The binder covered a largely helical surface of the tRNA-specific adenosine deaminase of Haemophilus influenzae, formed by a helix near the start of the chain and the long helix at its end. Charged side chains lay among exposed leucines across this surface.

Target sequence: MDAAKVRSEFDEKMMRYALELADKAEALGEIPVGAVLVDDARNIIGEGWNLSIVQSDPTAHAEIIALRNGAKNIQNYRLLNSTLYVTLEPCTMCAGAILHSRIKRLVFGASDYKTGAIGSRFHFFDDYKMNHTLEVTSGVLAEECSQKLSTFFQKRREEKKIEKALLKSLSDK

The starting design, an 88-residue minibinder: SLLHFLSALSRNAPPKSSMSPEQRRIYEMIMDAIRLLRIVERVVRKLRARRRAAGRGGPAEEAELQRRIRRASRRAFARFGREQAAKQ

Backbone model:
Amino acid sequence: MDAAKVRSEFDEKMMRYALELADKAEALGEIPVGAVLVDDARNIIGEGWNLSIVQSDPTAHAEIIALRNGAKNIQNYRLLNSTLYVTLEPCTMCAGAILHSRIKRLVFGASDYKTGAIGSRFHFFDDYKMNHTLEVTSGVLAEECSQKLSTFFQKRREEKKIEKALLKSLSDK
Amino acid sequence: SLLHFLSALSRNAPPKSSMSPEQRRIYEMIMDAIRLLRIVERVVRKLRARRRAAGRGGPAEEAELQRRIRRASRRAFARFGREQAAKQ
């Protein structure tokens, strides 16, 4: 098996791990995004999932949590030679955090046409010059990552309809 | 509380990838029930806040609200069960 195929299979393995982390966010009522940070020896050094509602923290995206946990684990905020896997294309906030973290590589699953900063809505890394190179791989398990989000937002819309109907019913007597 | 119990149970569930199809169906039903319970909890909090702001938060008013909530919740969960069965 050649090196490109081995890397592709490892990327899918890590994205599936990130999808399992996204399930943790979903169980908490969060948007189901997961992230995992991996060092150059292929060890997982940081995990994250969306915690914005639970922590009352608008910055608690999966990427931010994974980067923070990885930095704490190795006791260094510069995450050199590491790869971040995330199930959804990072927004501009997380793209900025990724730049400051000095990771070597970003791998993401689904594109985010509303807020994605890595080629969908914005081209953050094209317009910002850095003193290091960041490799980007997109689309790893993209359909599975996208489906998880689509299903979540469909359920969220149904929940809001039920909530509105219940509130009206109980208010009207 | 049932919501706290089910939420704790769901947080300790194994990864979905390790579940049988039957286990996944049960897990998803539990998650949908948790979602409905969270909705009820939010509605109850909003109604209690409205009654307190209007000076109608006494014990008799609370007891009446609780009875209405129980009835509405039973209807919501019965509808939820029928909708889940129809999707099988």
């Amino acid at each position: 098996m050649d090196a490109a195929k081995v890397r592709s299979e490892f990327d899918e393995k890590m994205m599936r791990y990130a999808l399992e982390l996204a399930d943790k966010a979903e169980a908490l009522g969060e948007i189901p995004v997961g992230a995992v940070l991996v060092d150059d020896a292929r060890n997982i050094i940081g995990e994250g999932w969306n915690l914005s509602i639970v922590q009352s923290d608008p910055t608690a995206h999966a990427e931010i949590i994974a980067l923070r946990n990885g930095a704490k684990n190795i006791q260094n905020y510069r995450l050199l030679n590491s790869t971040l896997y995330v199930t959804l294309e990072p927004c501009t906030m997380c793209a900025g955090a990724i730049l400051h973290s000095r990771i070597k590589r970003l791998v993401f699953g689904a594109s985010d046409y509303k807020t994605g900063a890595i080629g969908s809505r914005f081209h953050f890394f094209d317009d910002y010059k850095m003193n290091h190179t960041l490799e980007v791989t997109s689309g790893v398990l993209a359909e599975e990552c996208s489906q998880k989000l689509s299903t979540f937002f469909q359920k969220r819309r149904e929940e809001k309809k039920i909530e509105k109907a219940l509130l009206k019913s109980l208010s009207d007597k | 509380s049932l919501l706290h119990f089910l939420s704790a149970l769901s947080r300790n569930a194994p990864p979905k990838s390790s579940m049988s199809p039957e286990q996944r169906r049960i897990y998803e039903m539990i998650m949908d029930a948790i979602r409905l319970l969270r909705i009820v909890e939010r509605v109850v909090r909003k109604l209690r806040a409205r009654r307190r702001a209007a000076g109608r938060g006494g014990p008799a008013e609370e007891a009446e609200l609780q009875r209405r909530i129980r009835r509405a919740s039973r209807r919501a969960f019965a509808r939820f069960g029928r909708e889940q069965a129809a999707k099988q």

All structures and effects on binding described here were computed by a predictive model, and none was measured at the bench. Each variant carried mutations in the binder and was compared with the baseline, the best design up to that point.

## Variant 1

A to M at position 72 left the modelled interface about the same. In helix 3, methionine kept alanine's contact with target L170 and also reached target L166, to no evident benefit. The starting design remained the baseline.

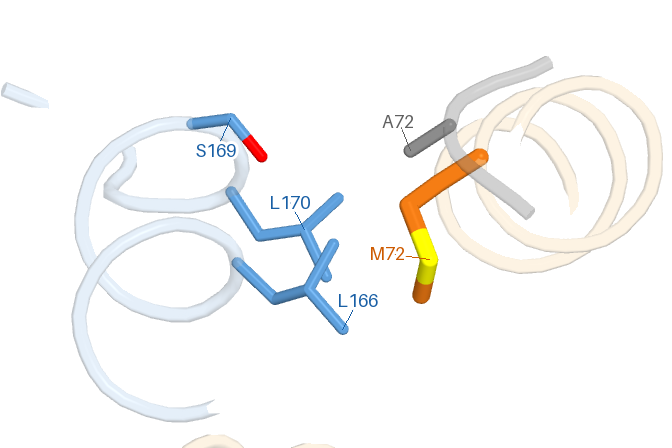
A to M at position 72 beside target L166, S169 and L170, with the old side chain gray, the new orange and target residues blue. In every panel, a dashed line is a polar contact in that particular model; some don't hold up in repeat predictions, and the text doesn't count them.

## Variant 2

With L to I at position 47 and R to I at position 68, the modelled interface deteriorated. I47, in helix 2, still lay against target L167 and L170. In helix 3, I68 could not replace arginine's hydrogen bond to the target L170 backbone, a plausible cost, although the mutations were not separated.

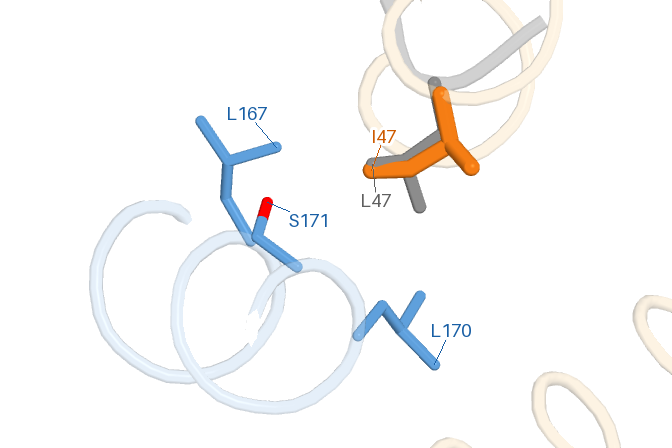
L to I at position 47, with target L167, L170 and S171.

## Variant 3

P to K at position 15, S to H at position 17 and K to Y at position 46 together made the modelled interface deteriorate. Both loop residues still engaged target E20, K15 now through a salt bridge. In helix 2, Y46 touched target L167 but lost lysine's salt bridge to target E163, which may have outweighed that gain.

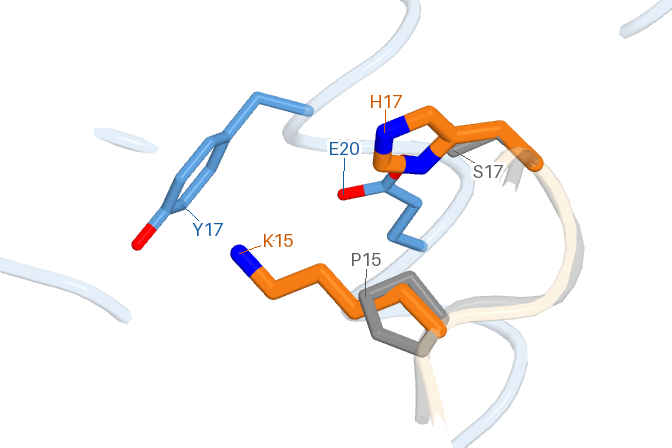
P to K at position 15 and S to H at position 17, with target Y17 and E20.

## Variant 4

After R to L at position 38 and V to Y at position 43, the modelled interface deteriorated sharply. Both lay in helix 2. L38 lost arginine's hold on target A27 and L28, while Y43 hydrogen-bonded to target E163 but left target L166 and L167. The binder shifted, perhaps to accommodate the bulky ring.

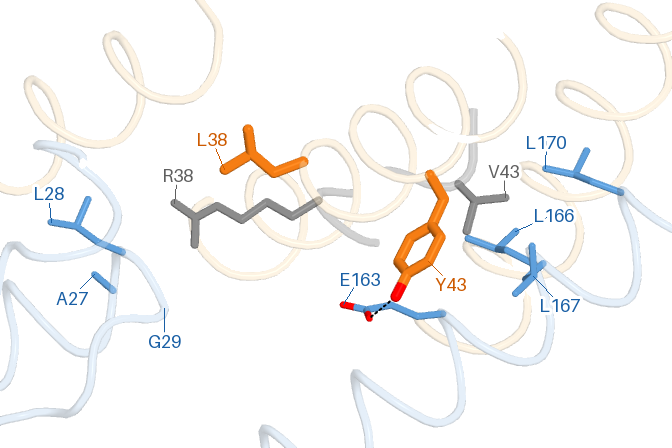
V to Y at position 43 and R to L at position 38, with target A27, L28, E163, L166 and L167.

## Variant 5

K to N at position 16 made little difference to the modelled interface. This loop residue traded a salt bridge with target D23 for a hydrogen bond and no longer placed a positive charge near target K148. The effects may have cancelled.

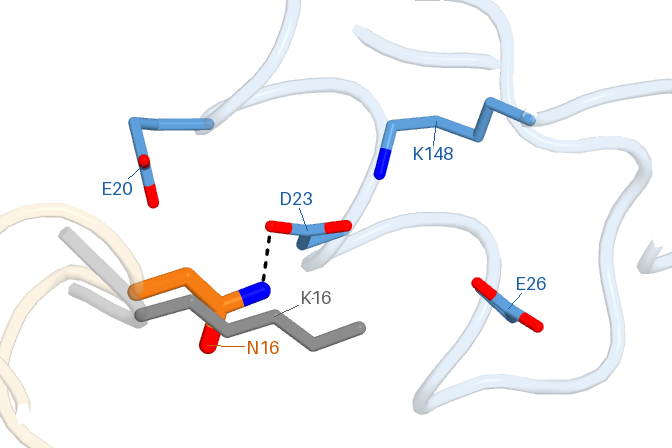
K to N at position 16, with target E20, D23, E26 and K148.

## Variant 6

K to Y at position 16 and I to V at position 39 left the modelled interface essentially unchanged. Y16 only grazed target D23, again suggesting a dispensable salt bridge. In helix 2, the smaller V39 retained isoleucine's contacts with target E159, I162 and E163.

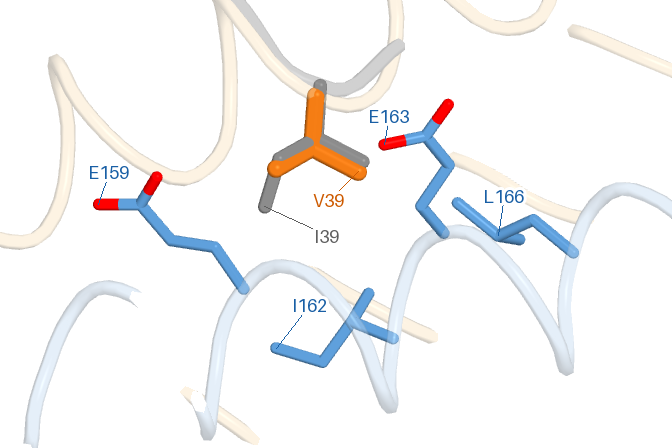
I to V at position 39, with target E159, I162, E163 and L166.

## Variant 7

On mutation of R to H at position 68, the modelled interface deteriorated. Histidine still touched target K173 but neither rested on target L170 nor bonded to its backbone. Arginine's long reach to the backbone at the end of the target helix therefore seemed to matter.

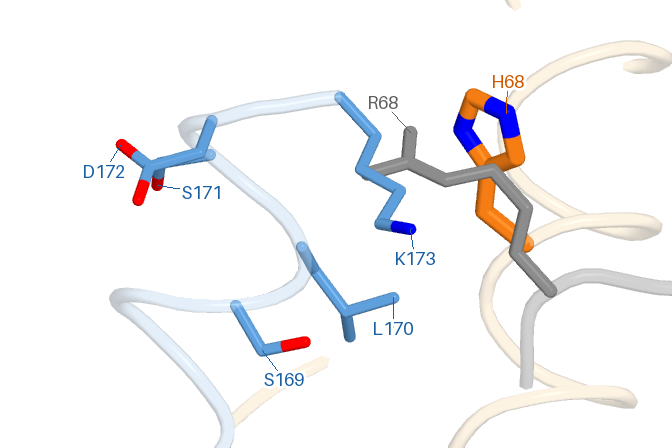
R to H at position 68, with target S169 through K173.

## Variant 8

I to K at position 39 caused the modelled interface to deteriorate severely. Isoleucine had sat against target I162, between target E159 and E163. Although those glutamates might seem to invite lysine, the binder could no longer be placed reliably, so no new contacts could be interpreted. The site probably needed a nonpolar side chain.

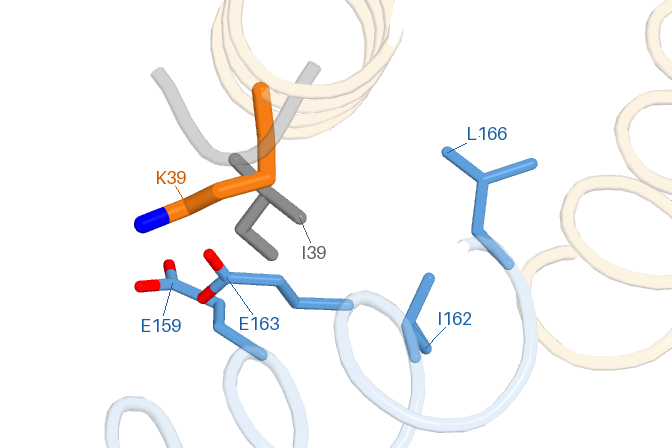
I to K at position 39, with target E159, I162, E163 and L166.

## Variant 9

With R to I at position 11 and K to R at position 16, the modelled interface held steady. I11, in helix 1, extended its contacts from target L28 to K24 and W49, and R16 added a salt bridge to target E26. These additions brought no net predicted gain.

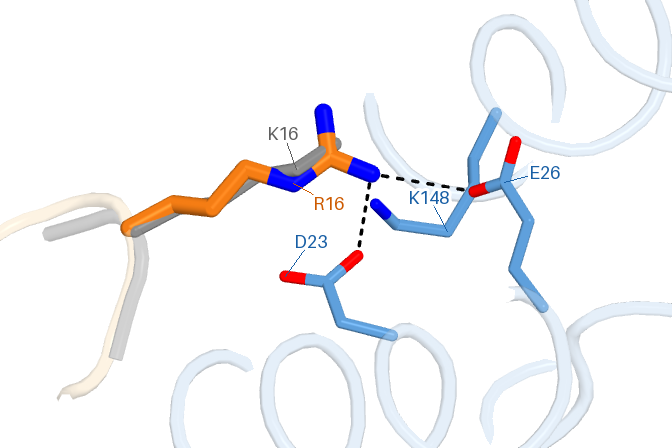
K to R at position 16, with target D23, E26 and K148.

## Variant 10

When R to K at position 42 accompanied V to Y at position 43, the modelled interface deteriorated greatly. R42 had paired with target E163, and V43 had nestled against target L166 and L167, but the variant had no dependable placement. Tyrosine, shared with variant 4, was the likelier cause, though it was never tried alone.

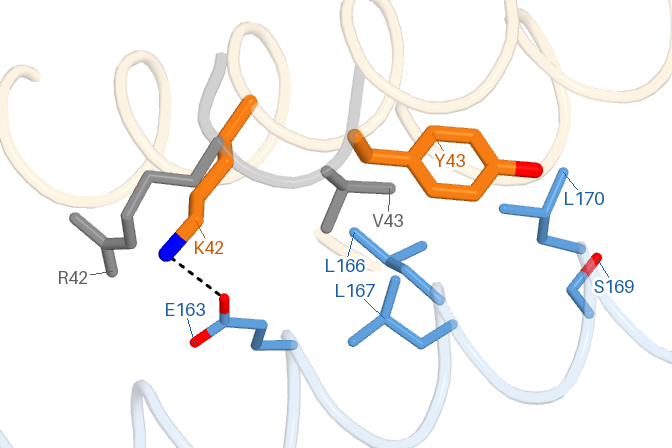
V to Y at position 43 and R to K at position 42, with target E163, L166, L167 and L170.

## Variant 11

R to N at position 38 was combined with K to H at position 46, and the modelled interface deteriorated. N38 lost touch with target A27 and L28. H46 stayed against target L167 without the salt bridge to target E163, a loss shared with variant 3 and possibly responsible in both.

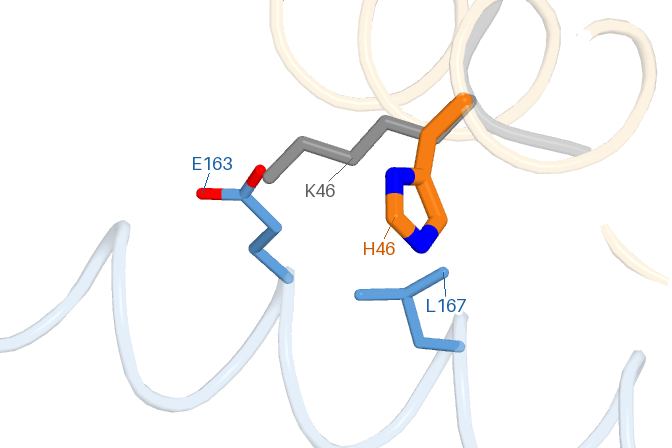
K to H at position 46, with target E163 and L167.

## Variant 12

R to V at position 38 improved the modelled interface and became part of the baseline. Local contacts did not explain this, since valine gave up the hydrogen bond to the target A27 backbone and found no lasting partner. The benefit may have arisen elsewhere, as binder L3 now met target I53 and V54, and binder H4 bonded to the target V54 backbone.

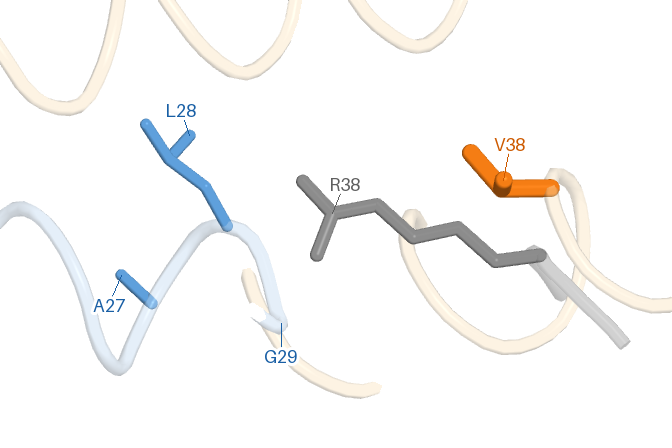
R to V at position 38, with target A27, L28 and G29.

## Variant 13

Following V to A at position 43, the modelled interface was much as before. Alanine kept target L167 but no longer reached target E163 or L166. A smaller side chain thus appeared tolerable here, although the baseline kept valine.

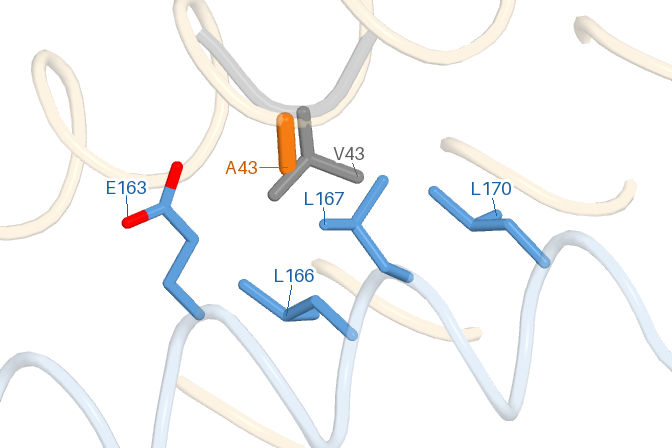
V to A at position 43, with target E163, L166, L167 and L170.

## Variant 14

R to I at position 50 and R to M at position 68 made the modelled interface deteriorate. I50, in helix 2, lost contact with target L167. M68 still lay on target L170 but could not donate arginine's hydrogen bonds to the backbone of target S169, L170 and D172, consistent with the cost seen in variant 7.

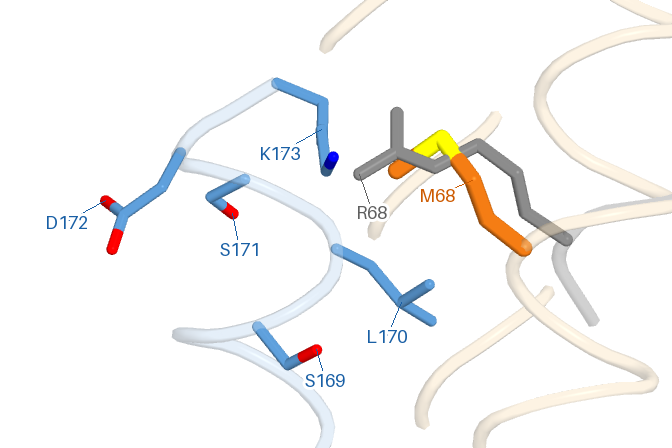
R to M at position 68, with target S169 through K173.

## Variant 15

With S to L at position 7, the modelled interface deteriorated markedly. Serine in helix 1 had fitted against target L28 and V54, whereas leucine touched only the former. Binder L3 and H4 also lost their hold around target V54, suggesting that the larger side chain pushed the helix away.

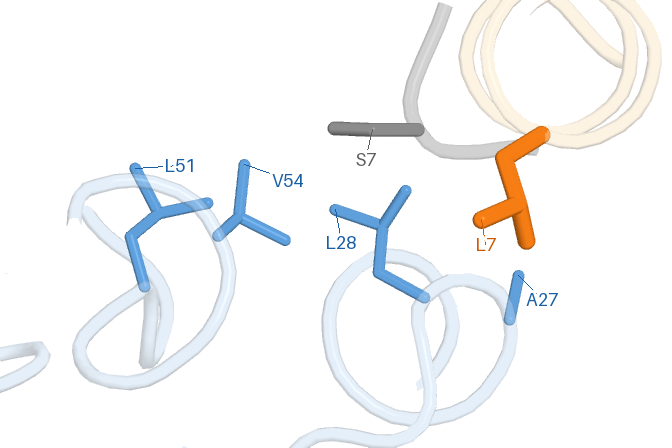
S to L at position 7, with target A27, L28, L51 and V54.

## Variant 16

I to H at position 39 brought a large deterioration in the modelled interface. A hydrogen bond to target E163 replaced isoleucine's snug fit against target E159 and E163, and binder R35 lost its salt bridge to target E159. As with lysine, a larger polar group seemed ill-suited here.

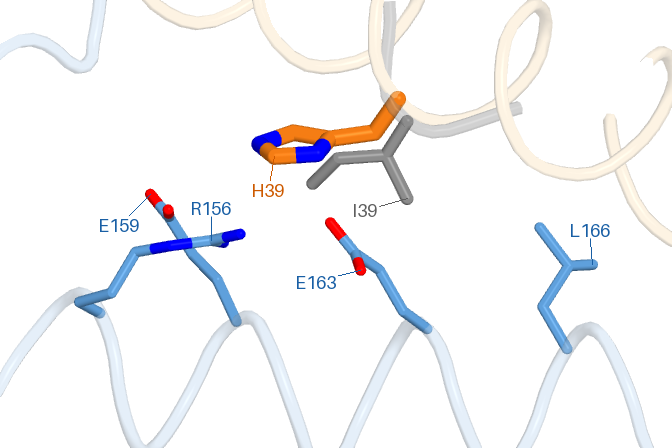
I to H at position 39, with target R156, E159, E163 and L166.

## Variant 17

Pairing V to A at position 43 with L to E at position 47 improved the modelled interface, and both were carried forward. A43 kept only target L167, while E47 left that residue but stayed against target L170 and S171, despite the nearby negative charge of target D172. Binder V40 gained contact with target L166, and binder R51 bonded to the target L170 backbone. Since A43 alone had been neutral, glutamate probably contributed, either by itself or together with alanine.

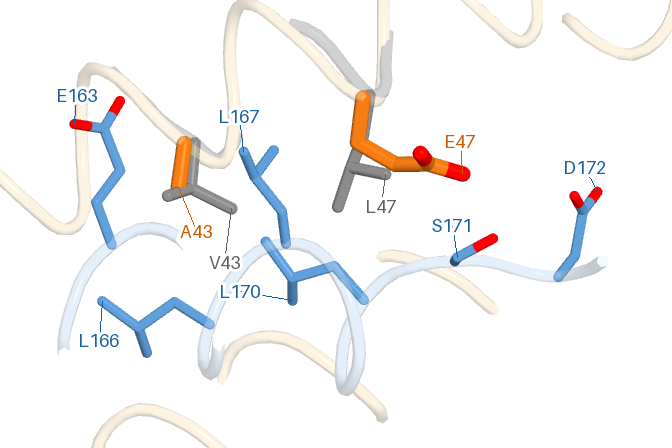
V to A at position 43 and L to E at position 47, with target L166, L167, L170, S171 and D172.

## Variant 18

V to L at position 44 had no appreciable effect on the modelled interface and was not retained. Both side chains merely brushed target L170 from helix 2, suggesting a peripheral position.

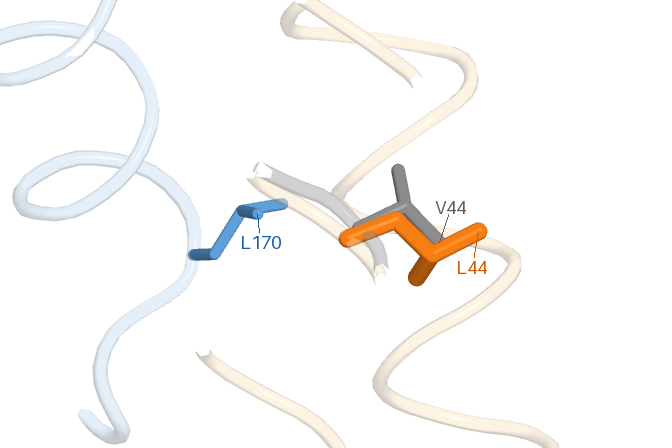
V to L at position 44, with target L170.

## Variant 19

With R to V at position 11, V to R at position 38 and I to A at position 39, the modelled interface improved slightly, and all three were kept. V11 lay against target K24 and L28 instead of target W49. The restored R38 again bonded to the target A27 backbone, and A39 touched target I162 and E163 but no longer E159. Binder L3 and H4 lost their contacts around target V54. The small gain could not be assigned to any single mutation.

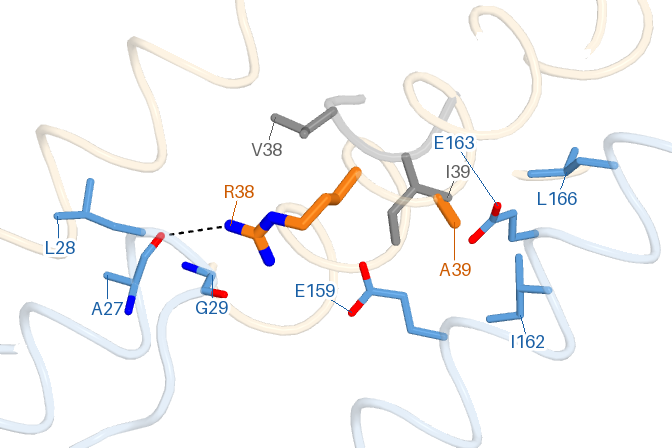
I to A at position 39 and V to R at position 38, with target A27, G29, E159, I162 and E163.

## What the predictions favored

Variant 19 was the best design overall, with a confidently modelled interface that had improved greatly over the start. It differed from the starting design by V11, A39, A43 and E47.

Final sequence: SLLHFLSALSVNAPPKSSMSPEQRRIYEMIMDAIRLLRAVERAVRKERARRRAAGRGGPAEEAELQRRIRRASRRAFARFGREQAAKQ

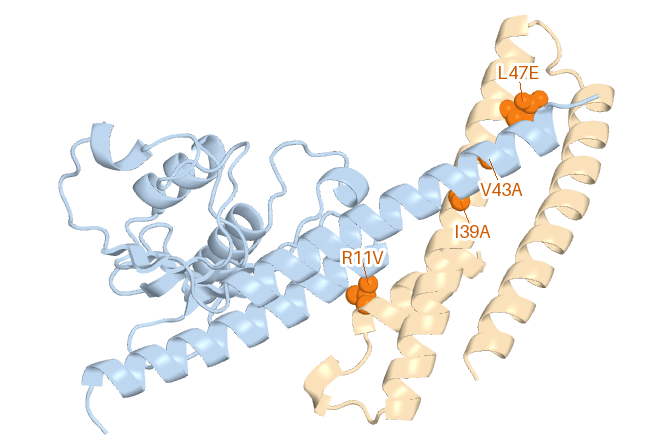
The final complex, with the target pale blue, the binder pale orange and side chains that differ from the start as orange spheres.

The predictions favored a binder whose helix 2 lay along the target's last helix, presenting compact nonpolar side chains to target I162, L166 and L167. Isoleucine, valine or alanine served at position 39, and valine or alanine at position 43. Charged residues surrounded this core: binder D32, R35, R42 and K46 paired with target K155, E26, E159 and E163, respectively. Glutamate was favored at position 47 alongside A43, and arginine at position 68, where it could hydrogen-bond to the target backbone.

Positions 16, 44 and 72 tolerated the mutations tried, position 11 accepted branched nonpolar residues, and the preference at position 38 appeared to depend on context. The predictions argued against lysine or histidine at position 39, leucine in place of the small serine at position 7, and replacing R68. From combined mutations only, they also disfavored tyrosine at position 43 and loss of the positive charge at position 46.